Q: A phenylalanine sits beside two leucines on a helix of ribosome-binding factor A, the target of a 66-residue minibinder.

The target sequence is: MKQNQNSRRVNKIAREKLASILLFEVSDPDLALVTLTSVEVSVDKSVLKAYVSCDKESYDKVLAALGRARGRVRSLLGHALGWRVTPELIFQIDTTADEAELIARALENVPSTLSVEKDEEGYPVGSSAGDAPSGDGEGE

The starting binder is: MSKTEVFQRYWHHVRMAVRAKRAGDRRRFRRAVREMERLAEEYPKEFEAPLPPHRRRAAEEVLAAQ

Computed backbone of the complex, before any changes:
Amino acid sequence: MKQNQNSRRVNKIAREKLASILLFEVSDPDLALVTLTSVEVSVDKSVLKAYVSCDKESYDKVLAALGRARGRVRSLLGHALGWRVTPELIFQIDTTADEAELIARALENVPSTLSVEKDEEGYPVGSSAGDAPSGDGEGE
Amino acid sequence: MSKTEVFQRYWHHVRMAVRAKRAGDRRRFRRAVREMERLAEEYPKEFEAPLPPHRRRAAEEVLAAQ
């Protein structure tokens, strides 16, 4: 979708109204942990893509529940926005947080590949964040 | 901060607590619960209104599991 400064303002307003509806106006238990991450409204306001966050194990369940609620949510959104035409809603899972968590967990578990095994006398020759060699730095 | 944004953050932390409990990650579970408590303490008026039952139950289950 084409985005600019006006689109950012429109997206912010739509996000606020849609988030409120999803938090307070739907009762499906499958949506109990769902939050709205972001929205993208098309330039002509005919389509709104809504990105939601949920646990990976719940992706199919959440999308199915949103599909069941779509008509009611769209109707509530149309009343809340007051736009001449209410956009069609497209729900998508926001995988960005899960991808960031995957990267963060990988960084926590990165073995120090710069760690060397024990030397021939059995002393650990590991590396740590402070293992940088003293180079040609600040000689004193 | 709006009531909507307060609760968007709150439910994010409820989800993080549920995820951490499922993973057996006590440190992340306690952190998520503390963030839930911080929001409720910082925005007490927003929390006076009743939550939808399905969401209230989810949050209560997290708090009971401490």

How do they meet?

A: The structures and every change in binding come from computation, not experiment. That phenylalanine, target Phe24, lies against binder Lys3, Phe7 and Pro52. The binder's first helix also runs past target Leu23 and Leu33, while its fourth helix meets the target loop from Val26 to Val34.

Q: What happens with E5S and R15V, both in the first helix?

A: The pair is predicted to be very damaging. Binder Glu5 originally forms a salt bridge with target Arg15, and the binder's own Arg15 hydrogen-bonds to target Thr35 and the Leu33 backbone. Short, neutral replacements probably cannot make these links, though the variant has no reliable modelled position.

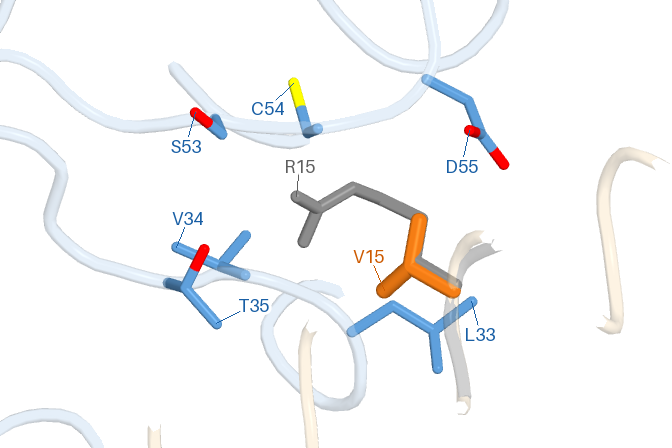
R15V overlaid on the earlier pose, with the old side chain gray, the new one orange, and target residues including Leu33, Thr35 and Asp55 blue. Dashes in these pictures mark polar contacts in a single prediction; the text goes by what most predictions agree on, which may be fewer bonds.

Q: And F7W in the first helix with H54L in the fourth?

A: This variant is expected to be a far weaker binder. Binder Phe7 rests against target Leu23 and Phe24, and binder His54 hydrogen-bonds to the target's Val26 backbone. Tryptophan is bulkier and leucine's side chain cannot hydrogen-bond, but the new arrangement is too uncertain to blame either.

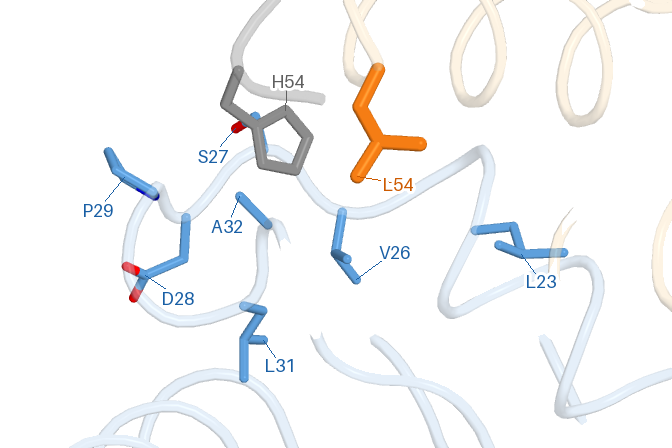
H54L overlaid on the earlier pose, near target Val26, Ser27 and Pro29.

Q: What about E5R with A58G?

A: They are predicted to weaken binding greatly, leaving no trustworthy pose. E5R puts a positive charge where glutamate pairs with target Arg15. Binder Ala58 only grazes target Ala32 and Leu33, but glycine could loosen the fourth helix.

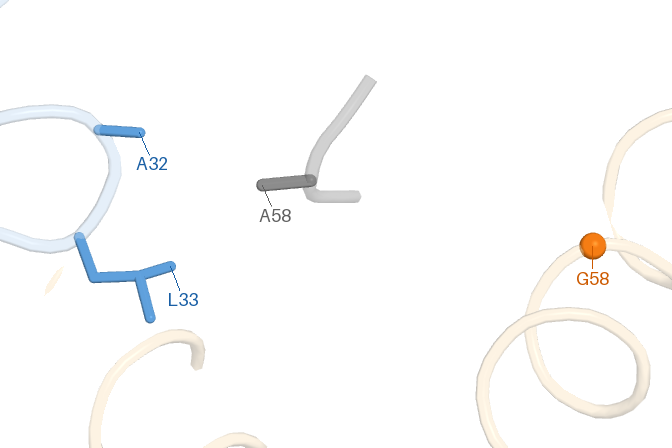
A58G overlaid on the earlier pose, beside target Ala32 and Leu33.

Q: How do Q8I and H54R fare?

A: The variant is predicted to bind much more weakly. Gln8, in the binder's first helix, nestles among target Ala19, Leu23 and Thr35 and hydrogen-bonds to the Leu36 backbone. Isoleucine's side chain cannot supply that bond, and arginine may be too long for histidine's place. The new contacts remain unresolved.

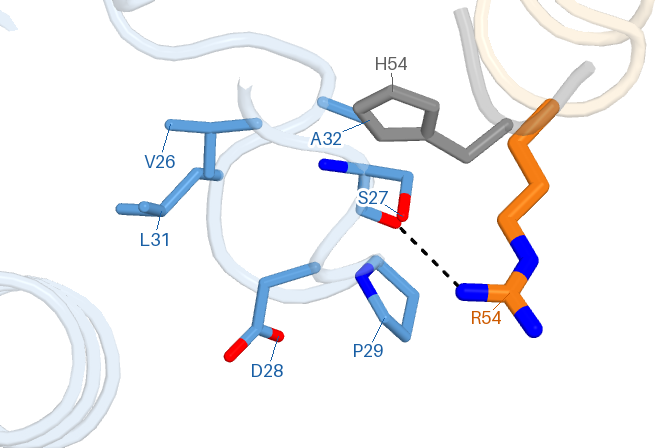
H54R with target Val26, Ser27, Pro29 and Ala32.

Q: What do T4V and R15Y do in the first helix?

A: They are predicted to be strongly damaging, so the starting design remains the best so far. Binder Val4 loses threonine's hydrogen bond to target Glu16. Binder Tyr15 bonds to the target's Cys54 backbone but gives up Leu33 and Thr35. The salt bridge from binder Glu5 also disappears, suggesting a disturbance along the helix.

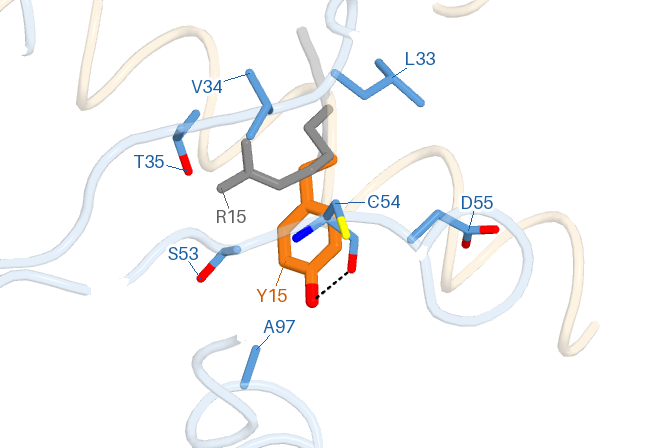
R15Y with target Leu33, Thr35, Cys54 and Asp55.

Q: And E37K, in the second helix, with H54N?

A: This pair is predicted to strengthen binding, and the variant becomes the best design so far. Binder Asn54 hydrogen-bonds to the backbone of target Asp28 instead of Val26, and binder Trp11 gains contact with target Leu33. Binder position 37 has no steady contact either way, so a better fit of the smaller asparagine is the likelier cause, though this variant cannot separate the two.

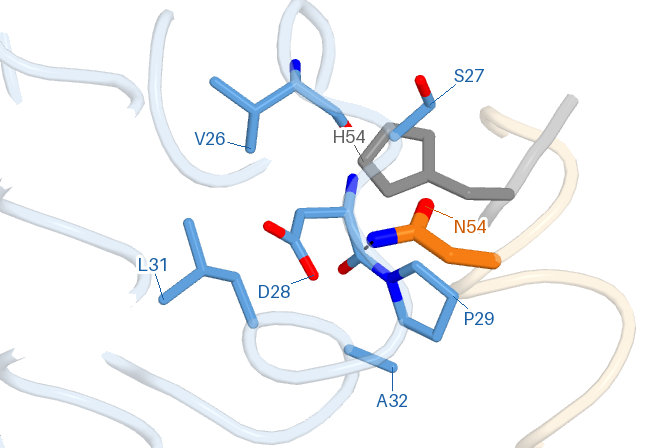
H54N with target Val26, Ser27, Asp28 and Ala32.

Q: What comes of adding W11F in the first helix and R27M in the second?

A: The combination is predicted to be advantageous and is carried forward as the best design so far. Binder Trp11 leans on target Leu23 and Leu33, whereas Phe11 only brushes them, and binder Met27 drops a faint contact with target Asp119. Binder Arg15 trades its hydrogen bonds for a salt bridge with target Asp55, and binder Arg55 loses its bond to the target's Leu23 backbone. These contacts do not clearly explain the gain.

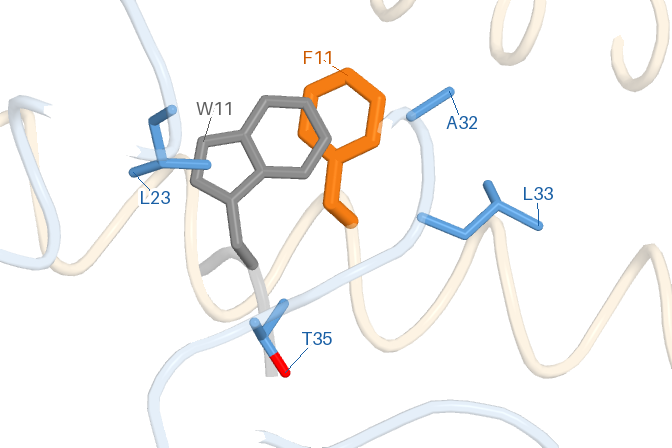
W11F with target Leu23, Ala32, Leu33 and Thr35.

Q: How does that design respond to R9Y and N54A?

A: They are predicted to be tolerated, with no gain, and are not kept. Binder position 9 makes no lasting contact. Binder Ala54 loses the hydrogen bond to target Asp28 and lies against Pro29. The binder shifts, its Pro52 and Arg55 making new contacts with target Leu23, which may compensate.

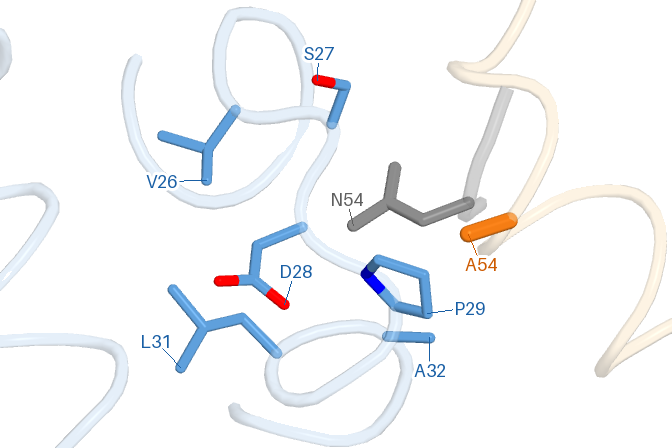
N54A with target Ser27, Asp28 and Pro29.

Q: What about the neighbouring substitutions F7R and Q8R?

A: Binding is predicted to weaken sharply, and the binder cannot be placed with confidence. Its Phe7 and Gln8 cover the largely nonpolar patch around target Leu23, where burying two positive charges is probably costly.

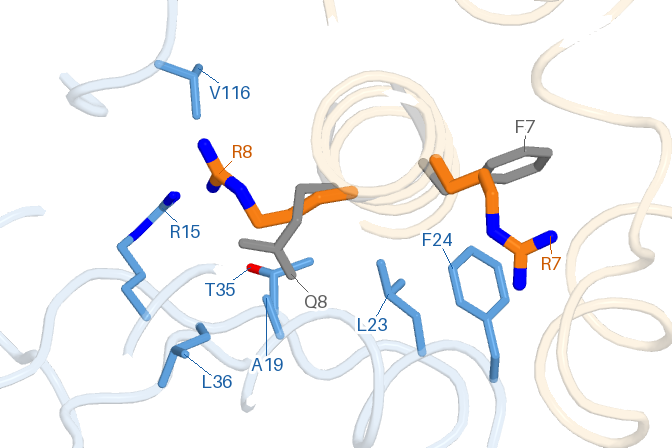
F7R and Q8R overlaid on the earlier pose, near target Ala19, Leu23, Phe24 and Leu36.

Q: And S2D, just before the first helix, with M16K within it?

A: Predicted binding is essentially unchanged, so neither is retained. Binder positions 2 and 4 both lose their hydrogen bonds to target Glu16, and binder Lys16 scarcely reaches target Glu101. Binder Arg15 gains bonds to target Leu33, Thr35 and Ser53, perhaps offsetting the loss.

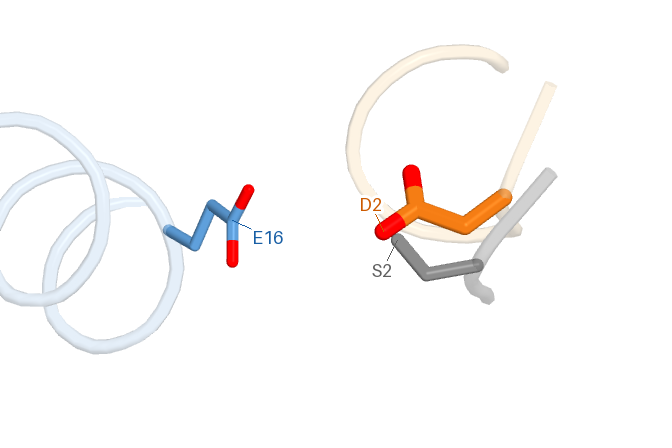
S2D with target Glu16.

Q: What is the effect of Q8L with N54D?

A: The pair is predicted to be tolerated, leaving the best design so far in place. Binder Leu8 loses glutamine's bond to target Leu36 but still touches Ala19, Leu23 and Thr35. Binder Asp54, similar in size to asparagine, keeps the bond to target Asp28 and adds hydrogen bonding to Ser27. The effects may cancel.

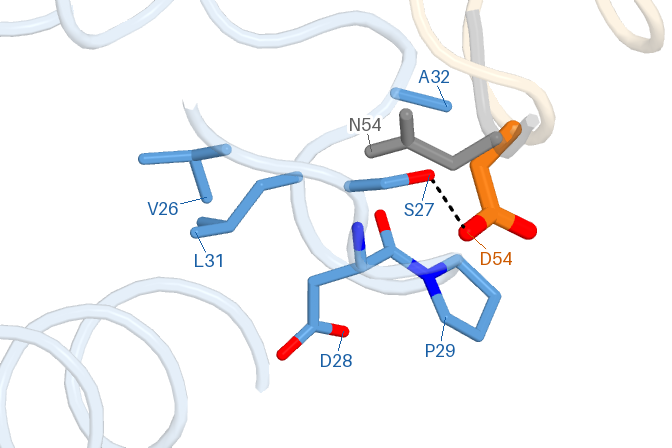
N54D with target Ser27, Asp28 and Pro29.

Q: How about Q8W with R31K in the second helix?

A: A much weaker binder is expected. Binder Trp8 still bonds to the target's Leu36 backbone but loses glutamine's snug packing. The binder shifts, and its Thr4 and Glu5 part from target Glu16 and Arg15, suggesting the ring is too large. A new salt bridge from binder Lys31 to target Glu117 does not rescue the variant.

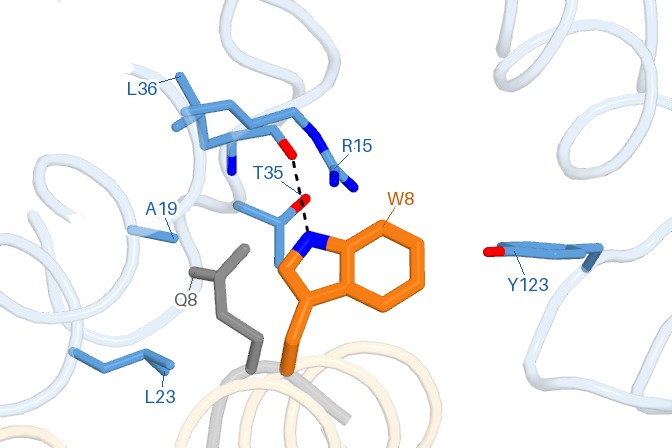
Q8W with target Ala19, Leu23, Thr35 and Leu36.

Q: And R9K with N54L?

A: Together they are predicted to be severely damaging. Binder Lys9, like arginine, has no steady partner. Binder Leu54 touches target Ser27, Pro29 and Ala32 but loses the Asp28 bond, and binder Glu5 ends up near the like charge of target Glu16. Since alanine is tolerated without that bond, leucine's nonpolar bulk is the more plausible problem.

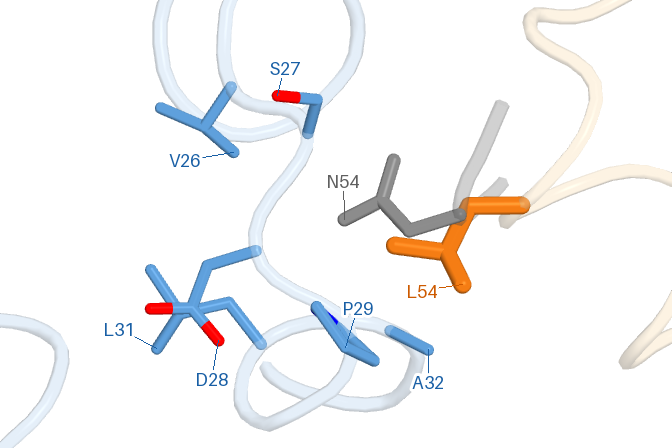
N54L with target Ser27, Asp28, Pro29 and Ala32.

Q: What if M27R and K37E restore the original second helix?

A: The variant is predicted to bind about as tightly, so Met27 and Lys37 stay in the binder. Neither position holds a steady target contact before or after. This points to H54N and W11F as the sources of the earlier gains.

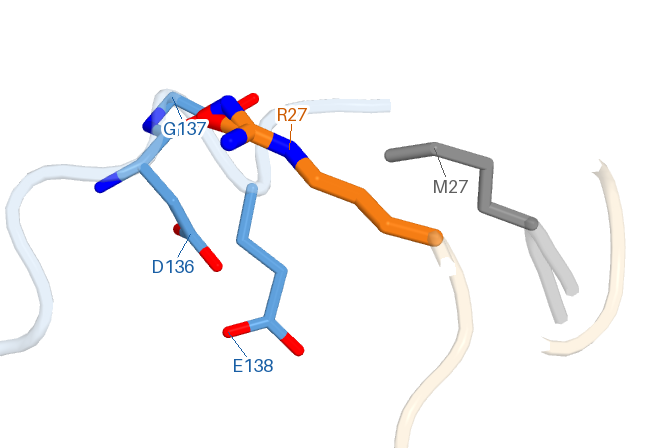
M27R with target Asp136, Gly137 and Glu138.

Q: What about F11W with R55P in the fourth helix?

A: This variant is predicted to bind far more weakly, with no dependable pose. Binder Arg55 hydrogen-bonds to the backbone of target Leu22, Leu31, Ala32 and Val34. Proline cannot donate those bonds and may distort the helix. Restoring the binder's Trp11 probably costs something too.

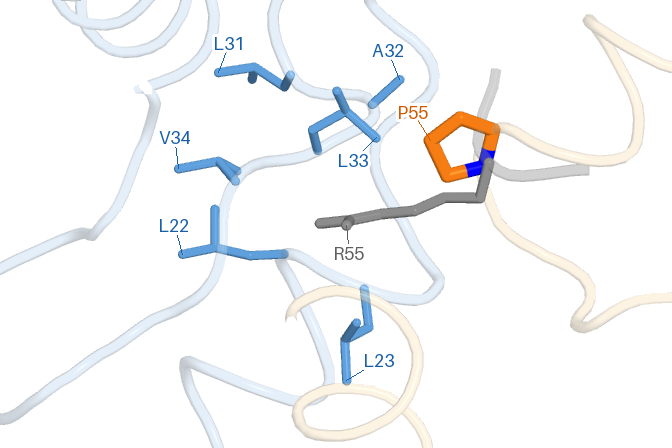
R55P overlaid on the earlier pose, near target Leu22, Leu31, Ala32 and Val34.

Q: And R15F with R55W?

A: These substitutions are predicted to weaken binding drastically, and the binder's placement is uncertain. Phenylalanine cannot replace the salt bridge to target Asp55, and tryptophan cannot reproduce arginine's fan of hydrogen bonds to the target backbone. Either loss could matter.

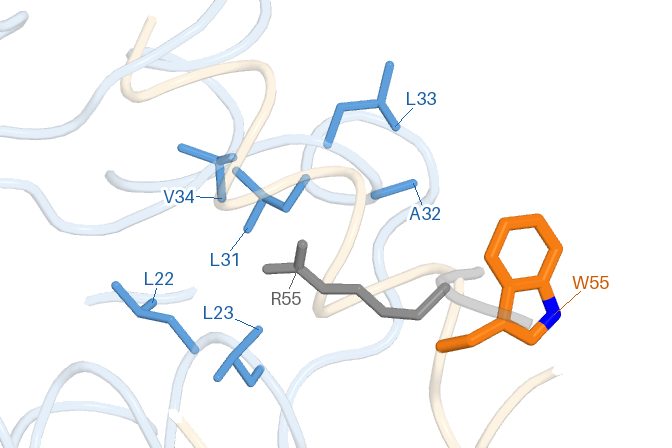
R55W overlaid on the earlier pose, near target Leu22, Leu23, Leu31 and Val34.

Q: Which design is best overall?

A: The one carrying W11F, R27M, E37K and H54N, which is predicted to bind much more tightly than the start and has a confidently modelled interface.

Its sequence is: MSKTEVFQRYFHHVRMAVRAKRAGDRMRFRRAVREMKRLAEEYPKEFEAPLPPNRRRAAEEVLAAQ

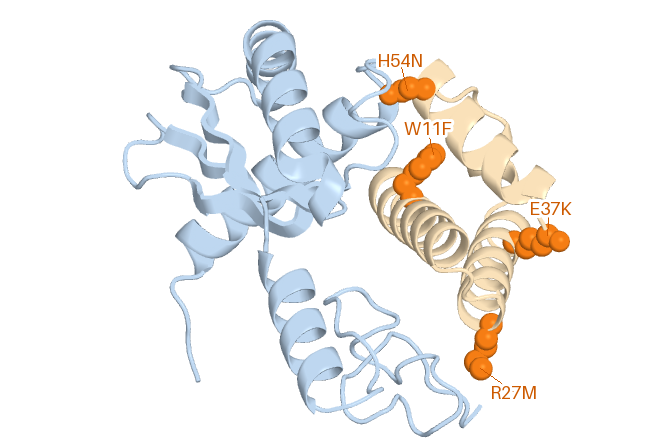
The final complex, with the target pale blue, the binder pale orange, and the side chains changed by W11F, R27M, E37K and H54N as orange spheres.

Q: What does this target want from a binder?

A: The predictions favor a first helix that covers the nonpolar surface, with binder Phe7 on target Leu23 and Phe24, and binder Val14 and Val18 on target Leu33. Binder position 8 suits glutamine or possibly leucine, and position 11 appears to prefer phenylalanine to tryptophan. Complementary charges flank this patch: binder Glu5 meets target Arg15, while binder Arg15, Arg19 and Arg22 surround target Asp55.

In the binder's fourth helix, they favor Arg55 bonding to the target backbone, beside a compact residue at 54, with asparagine, aspartate and alanine all appearing acceptable. They argue against leucine or arginine at 54, tryptophan or arginine at 7 and 8, isoleucine at 8, and losing the charges at 5, 15 or 55. Because the substitutions come in pairs, each of these single-position preferences is an inference.